# Reshaping an antibody against ribosomal protein uL23

A tyrosine near the N terminus of the large ribosomal subunit protein uL23 offers a binder a broad aromatic face. It belongs to a site that also takes in a short strand, other helices and the C-terminal tail. Our binder is an antibody Fv, with VH and VL each numbered sequentially. All structures here are modeled, so every binding effect is a prediction, not a measurement.

Target: MNLYDVIKKPVITEKSMIALEAGKYTFEVDTRAHKLLIKQAVEAAFDGVKVASVNTVNVKPKAKRVGRYTGFTSKTKKAIITLTADSKAIELFAAEAE

Starting design: VH: EVQLQQSGPELVKPGASVKMSCKASGYTFTGIYIHWVKQKPGQGLEWIGYIFMNDGTTKYNEKFKGKATLTSDKSSSTAYMELSSLTSEDSAVYYCARTAPFEYWGQGTLVTVSA VL: DIVMTQSPATLSVTPGDRVSLSCRASQSIWFLYHWYRQKSHESPRLLIKYLDELQSGIPSRFSGSGSGSDFTLSINSVEPEDVGVYYCQNMVKGSATFGSGTKLEIK

Initially, VL covers target Tyr4, Ile7 to Pro10 and Glu43 to Phe46, while VH mainly follows the tail from Lys88 to Glu96.

1. Would swapping VL Ser28 to Arg and VL Leu32 to Pro be a step backward? Result: Yes, predicted binding worsens sharply. Ser28 originally hydrogen-bonds to target Asp5, and Leu32 rests against target Tyr4. The variant cannot be placed reliably, so its contacts are unknown. Proline may distort the loop, but either swap could be responsible.

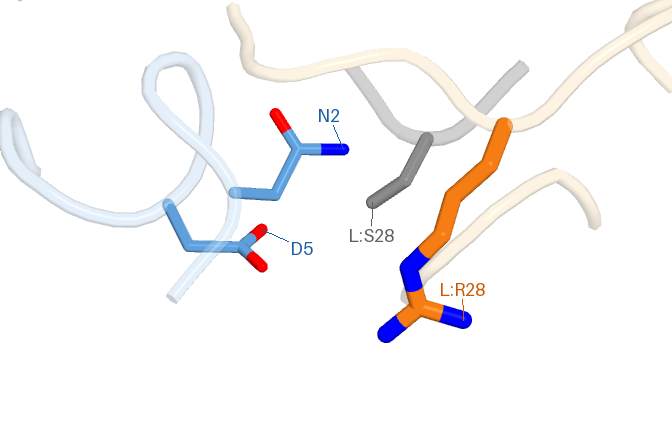
VL Ser28 to Arg, overlaid on the earlier pose, with the old side chain gray, the new one orange, and target Asn2 and Asp5 blue. Only one of the repeated predictions is pictured each time, with dashes for its possible hydrogen bonds; some don't hold up in repeat predictions, and the text doesn't count them.

2. Consider VH Gly26 to Asn with VH Thr99 to Asp. Does the pair raise, lower or preserve binding? Result: It lowers predicted binding. Position 26 only grazes the tail either way. Thr99 lies against target Phe93 and Ala94, whereas Asp99 gives up that packing and brings a negative charge near target Glu91. Repulsion is a plausible cost.

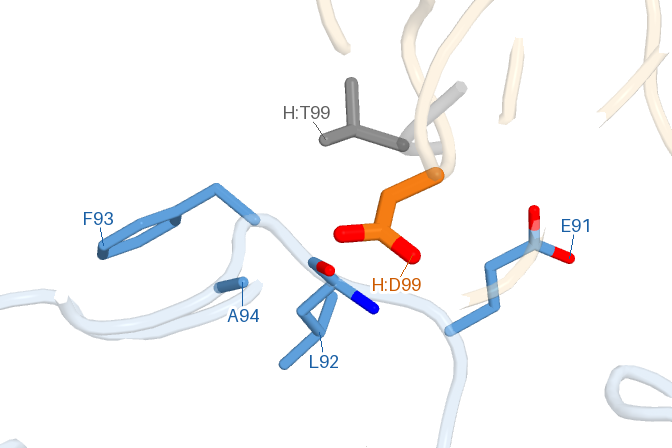
VH Thr99 to Asp, with target Glu91 to Ala94.

3. Is VH Tyr27 to Pro with VH Phe52 to Leu an improvement or a regression? Result: A large predicted regression. Tyr27 shares a backbone hydrogen bond with target Ala95, and Phe52 leans on target Lys88. Proline lacks a backbone NH and leucine lacks a flat ring, but no dependable pose emerges to show whether either matters.

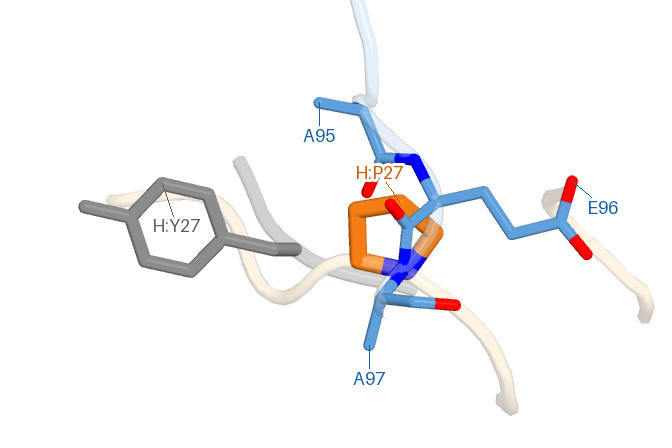
VH Tyr27 to Pro, overlaid on the earlier pose, with target Ala95 to Ala97.

4. Would VH Thr99 to Arg and VH Tyr104 to Trp make the binder better? Result: Probably not; predicted binding looks far worse. Thr99 contacts target Phe93 and Ala94, and Tyr104 just brushes Ala94. Two larger side chains might crowd the tail, though the variant's placement is too uncertain to tell.

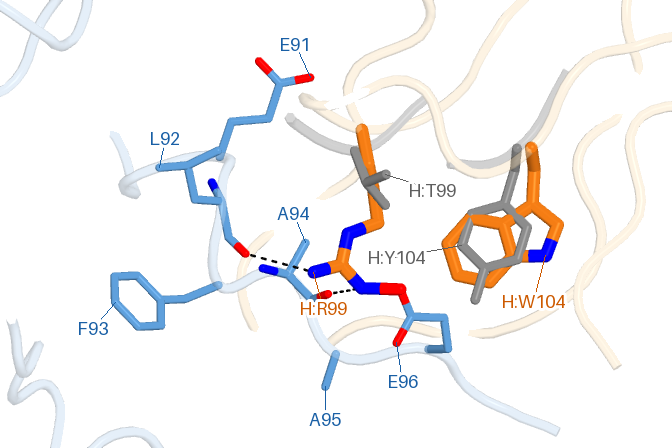
VH Thr99 to Arg and VH Tyr104 to Trp, with target Glu91 to Glu96.

5. What is the expected effect of VL Phe31 to Tyr? Result: It is expected to diminish binding. Phe31 nestles among target Ile7, Lys8, Lys9, Phe27 and Phe46, while Tyr31 only skims Tyr4, Ile7 and Lys8. VH Val2 and Tyr27 also lose tail contacts. The added hydroxyl probably suits this largely nonpolar pocket poorly.

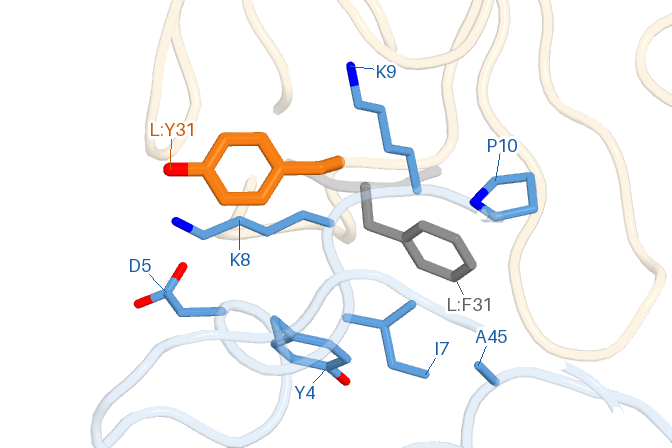
VL Phe31 to Tyr, with target residues including Tyr4, Ile7, Lys8 and Lys9.

6. Would VH Thr99 to Tyr with VL Tyr50 to Phe be a step backward? Result: Yes, modeled binding worsens. Tyr99 keeps target Phe93 and Ala94 and adds Leu92. Phe50 keeps target Pro10 but loses Lys9, and VH Val2 and Tyr27 lose tail contacts. The extra packing apparently falls short of compensating, though the swaps cannot be judged separately.

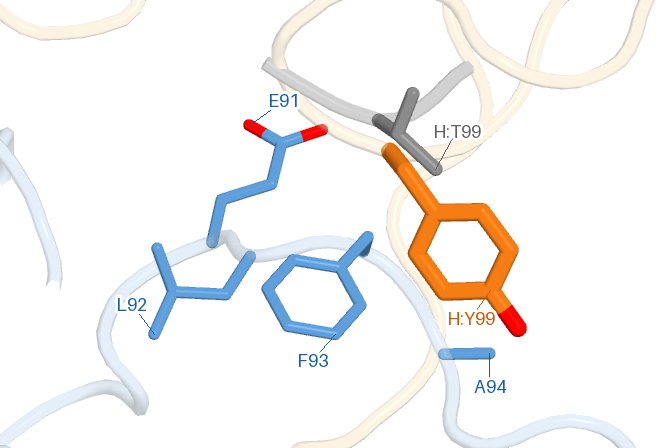
VH Thr99 to Tyr, with target Glu91 to Ala94.

7. Consider VH Tyr27 to Leu with VL Phe31 to Gly. Does binding rise, fall or hold? Result: It is predicted to fall. Leu27 loses the backbone bond to target Ala95. Glycine vacates the pocket that Phe31 fills, leaving only a faint touch on target Lys8. That fits a need for the ring, although Leu27 may contribute.

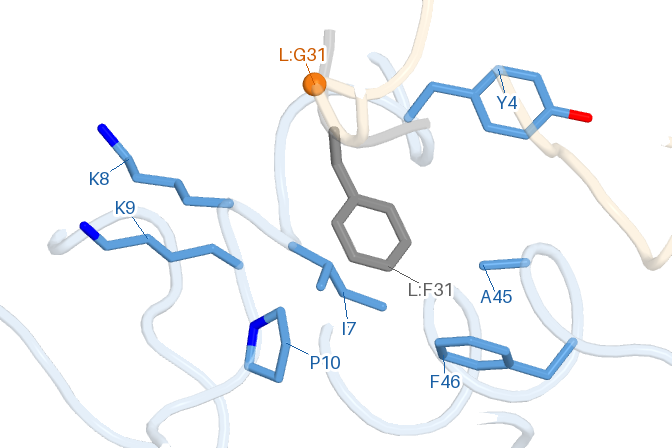
VL Phe31 to Gly, with target residues including Ile7 to Pro10 and Phe46.

8. Is VH Tyr50 to Phe an improvement or a regression over the best design so far? Result: A severe regression in computed binding. Tyr50 hydrogen-bonds to target Asp47 and Lys88, and the swap removes only its hydroxyl. No trustworthy pose remains, suggesting that these bonds help anchor the starting design.

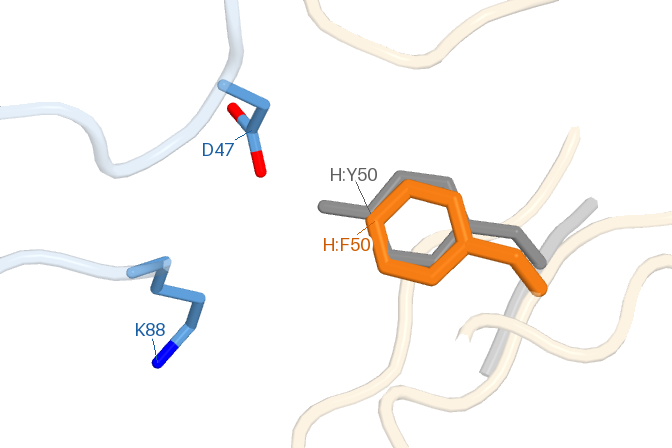
VH Tyr50 to Phe, with target Asp47 and Lys88.

9. Would VH Thr99 to Asn make the binder better? Result: Probably, yes; predicted binding improves. Asn99 trades packing with target Phe93 and Ala94 for Glu91. VH Phe52 gains target Ala89, while VH Val2 and Tyr27 lose tail contacts. The VH Ala100 backbone also bonds to Glu91, but it does so in several losing variants too. A compact, neutral amide likely suits the glutamate, and this swap carries forward.

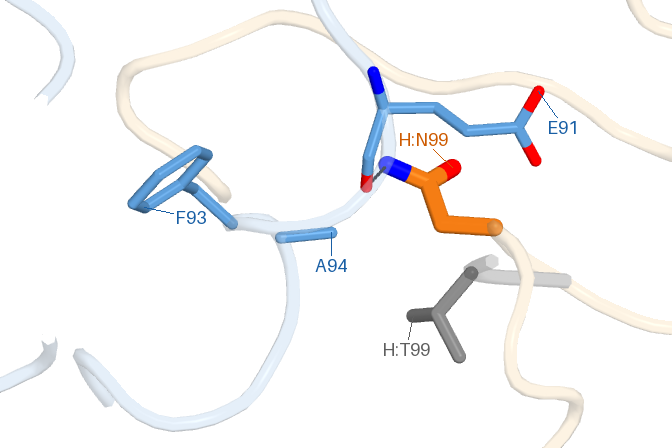
VH Thr99 to Asn, with target Glu91, Phe93 and Ala94.

10. What effect should we expect from VH Gly31 to Arg? Result: Binding is expected to weaken. Arginine settles against target Ala89, which glycine hardly reaches, and VL Leu32 gains target Leu92. However, VH Phe29, Thr30 and Phe52 lose their packing with target Glu21, Leu20 and Lys88, respectively. The added bulk may displace its neighbors.

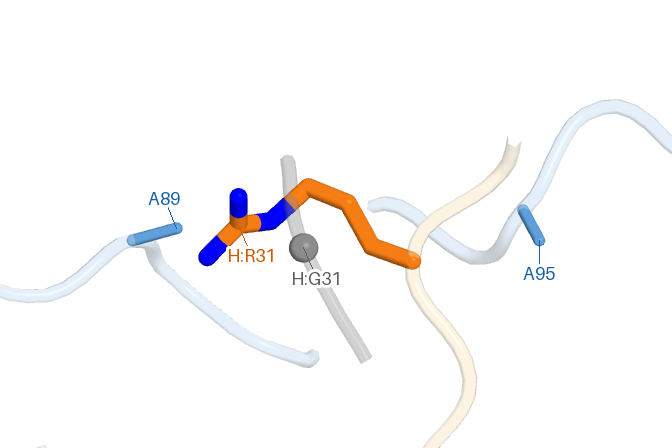
VH Gly31 to Arg, with target Ala89 and Ala95.

11. Would VL Trp30 to Phe and VL Gly94 to Asn be a step backward? Result: No, a predicted step forward. The smaller ring keeps target Tyr4, Ala44 and Ala45 but releases Leu3. Where glycine makes little contact, Asn94 lies against target Asp47 and hydrogen-bonds to its backbone and to target Glu91. VL Leu32 also gains target Leu92. The new bonds are an appealing explanation, but neither swap is tested alone. Both carry forward.

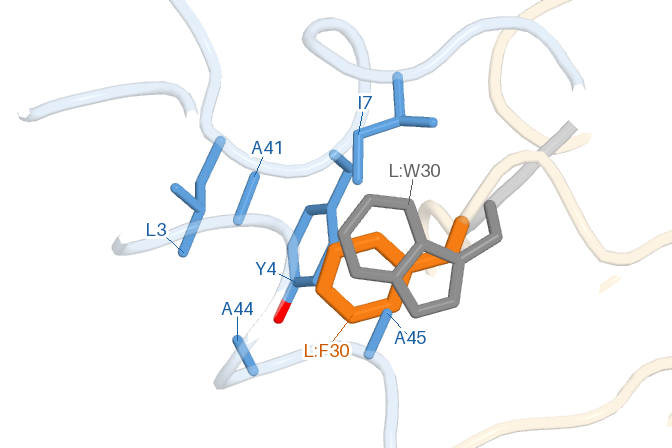
VL Trp30 to Phe, with target residues including Leu3, Tyr4, Ala44 and Ala45.

12. Consider VH Gly31 to Arg with VL Tyr33 to Leu. Does this raise, lower or preserve binding? Result: It greatly lowers predicted binding. Position 31 exchanges a glancing contact with target Ala89 for one with Ala94, and VL position 33 has no lasting contact before or after. VH Phe29 gains target Glu96, but VH Thr30 loses target Leu20, Tyr25 and a bond to the Phe93 backbone. Arginine may again be unsettling its loop.

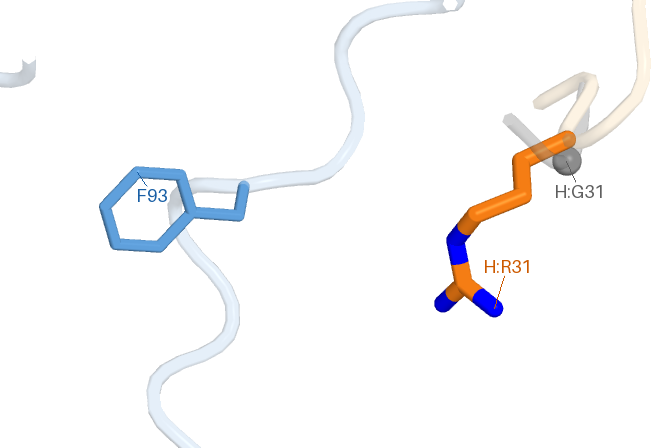
VH Gly31 to Arg, with the old binder overlaid on the new pose beside target Phe93.

13. Is VH Phe52 to Tyr with VH Thr57 to Asn an improvement or a regression? Result: Neither; it is predicted to perform on par. Tyr52 stays against target Lys88 and adds a bond to the target Ala89 backbone. Asn57 keeps threonine's hydrogen bond to Lys88 and adds packing. The contacts do not explain the lack of gain, and neither swap is kept.

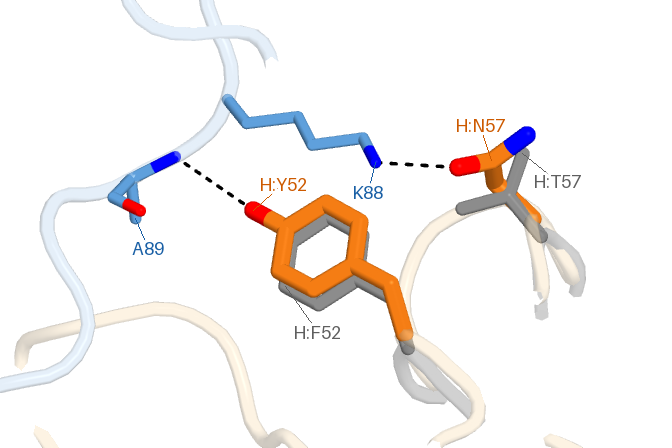
VH Phe52 to Tyr and VH Thr57 to Asn, with target Lys88 and Ala89.

14. Would VH Asn99 to Gly and VL Tyr50 to Gly improve the binder? Result: Probably not; modeled binding looks much worse. In the best design so far, Asn99 bonds to the target Glu91 backbone and touches Ala94, while Tyr50 covers target Lys9, Pro10 and Leu92. The variant finds no convincing pose, plausibly because glycine removes both side chains and loosens the loops.

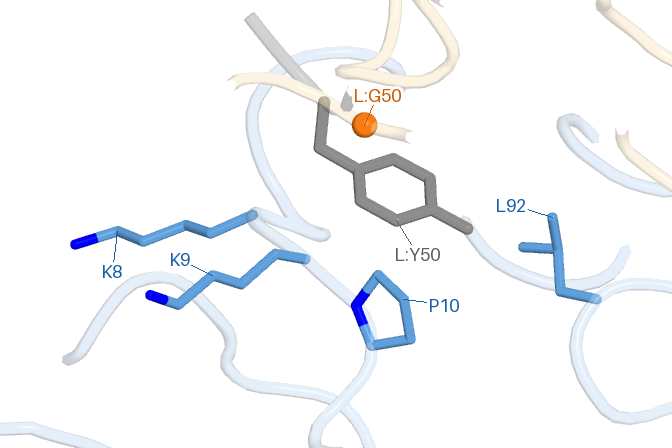
VL Tyr50 to Gly, with target Lys8, Lys9, Pro10 and Leu92.

15. What is the expected effect of VH Tyr33 to Trp with VL Tyr33 to Leu? Result: The pair is expected to enhance binding. VH Tyr33 bonds to the target Ala89 backbone and touches Glu91; tryptophan drops the bond but spreads across Ala89, Ile90 and Glu91. VH Asn99 gains a bond to the target Leu92 backbone and VH Tyr104 meets target Phe93, while VH Thr30 loses target Tyr25 and Phe93. The broader ring may help, though VL Leu33, still without steady contact, could act indirectly. Both swaps are kept.

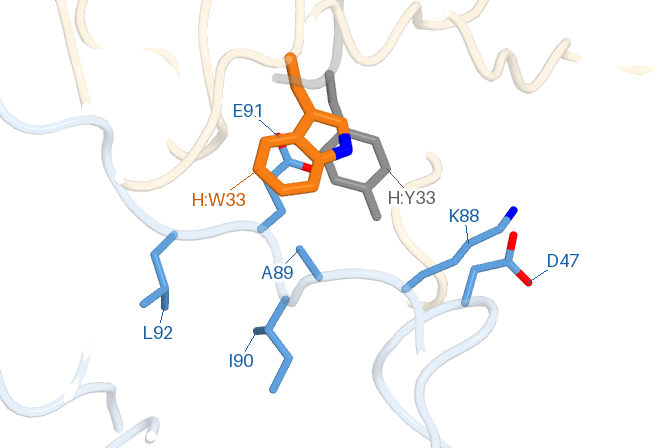
VH Tyr33 to Trp, with target Asp47 and Lys88 to Leu92.

Variant 15 is the best overall and is predicted to bind far better than the start. It combines VH Trp33 and Asn99 with VL Phe30, Leu33 and Asn94.

Final design: VH: EVQLQQSGPELVKPGASVKMSCKASGYTFTGIWIHWVKQKPGQGLEWIGYIFMNDGTTKYNEKFKGKATLTSDKSSSTAYMELSSLTSEDSAVYYCARNAPFEYWGQGTLVTVSA VL: DIVMTQSPATLSVTPGDRVSLSCRASQSIFFLLHWYRQKSHESPRLLIKYLDELQSGIPSRFSGSGSGSDFTLSINSVEPEDVGVYYCQNMVKNSATFGSGTKLEIK

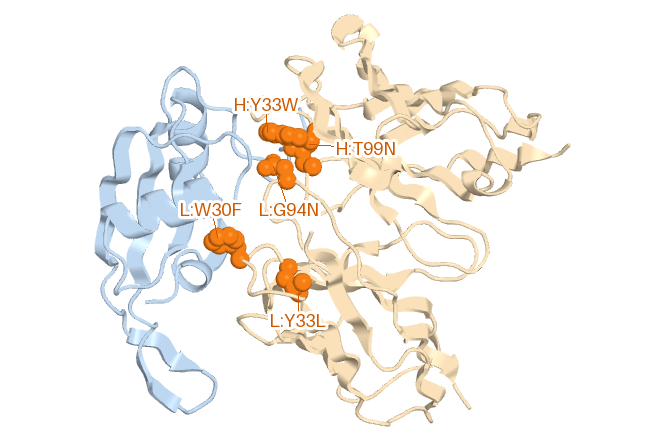
The final complex, with the target pale blue, the binder pale orange and the changed side chains as orange spheres.

So what does uL23 want? Around its N-terminal region, the predictions favor aromatic packing: VL Phe31 in the pocket by target Ile7, Phe27 and Phe46, VL Phe30 against Tyr4, and VL Tyr50 over Lys9 and Pro10. Around target Asp47 and Glu91, they favor neutral hydrogen-bonding groups, namely asparagine at VH 99 and VL 94 and, judging from the starting design, the VH Tyr50 hydroxyl. A broad ring at VH 33 appears to suit target Ala89 to Glu91.

The predictions argue against adding a hydroxyl at VL 31, removing one at VH 50, or placing arginine at VH 31. More tentatively, since these swaps come in pairs, they disfavor charge or bulk at VH 99 and replacing contact residues with proline or glycine.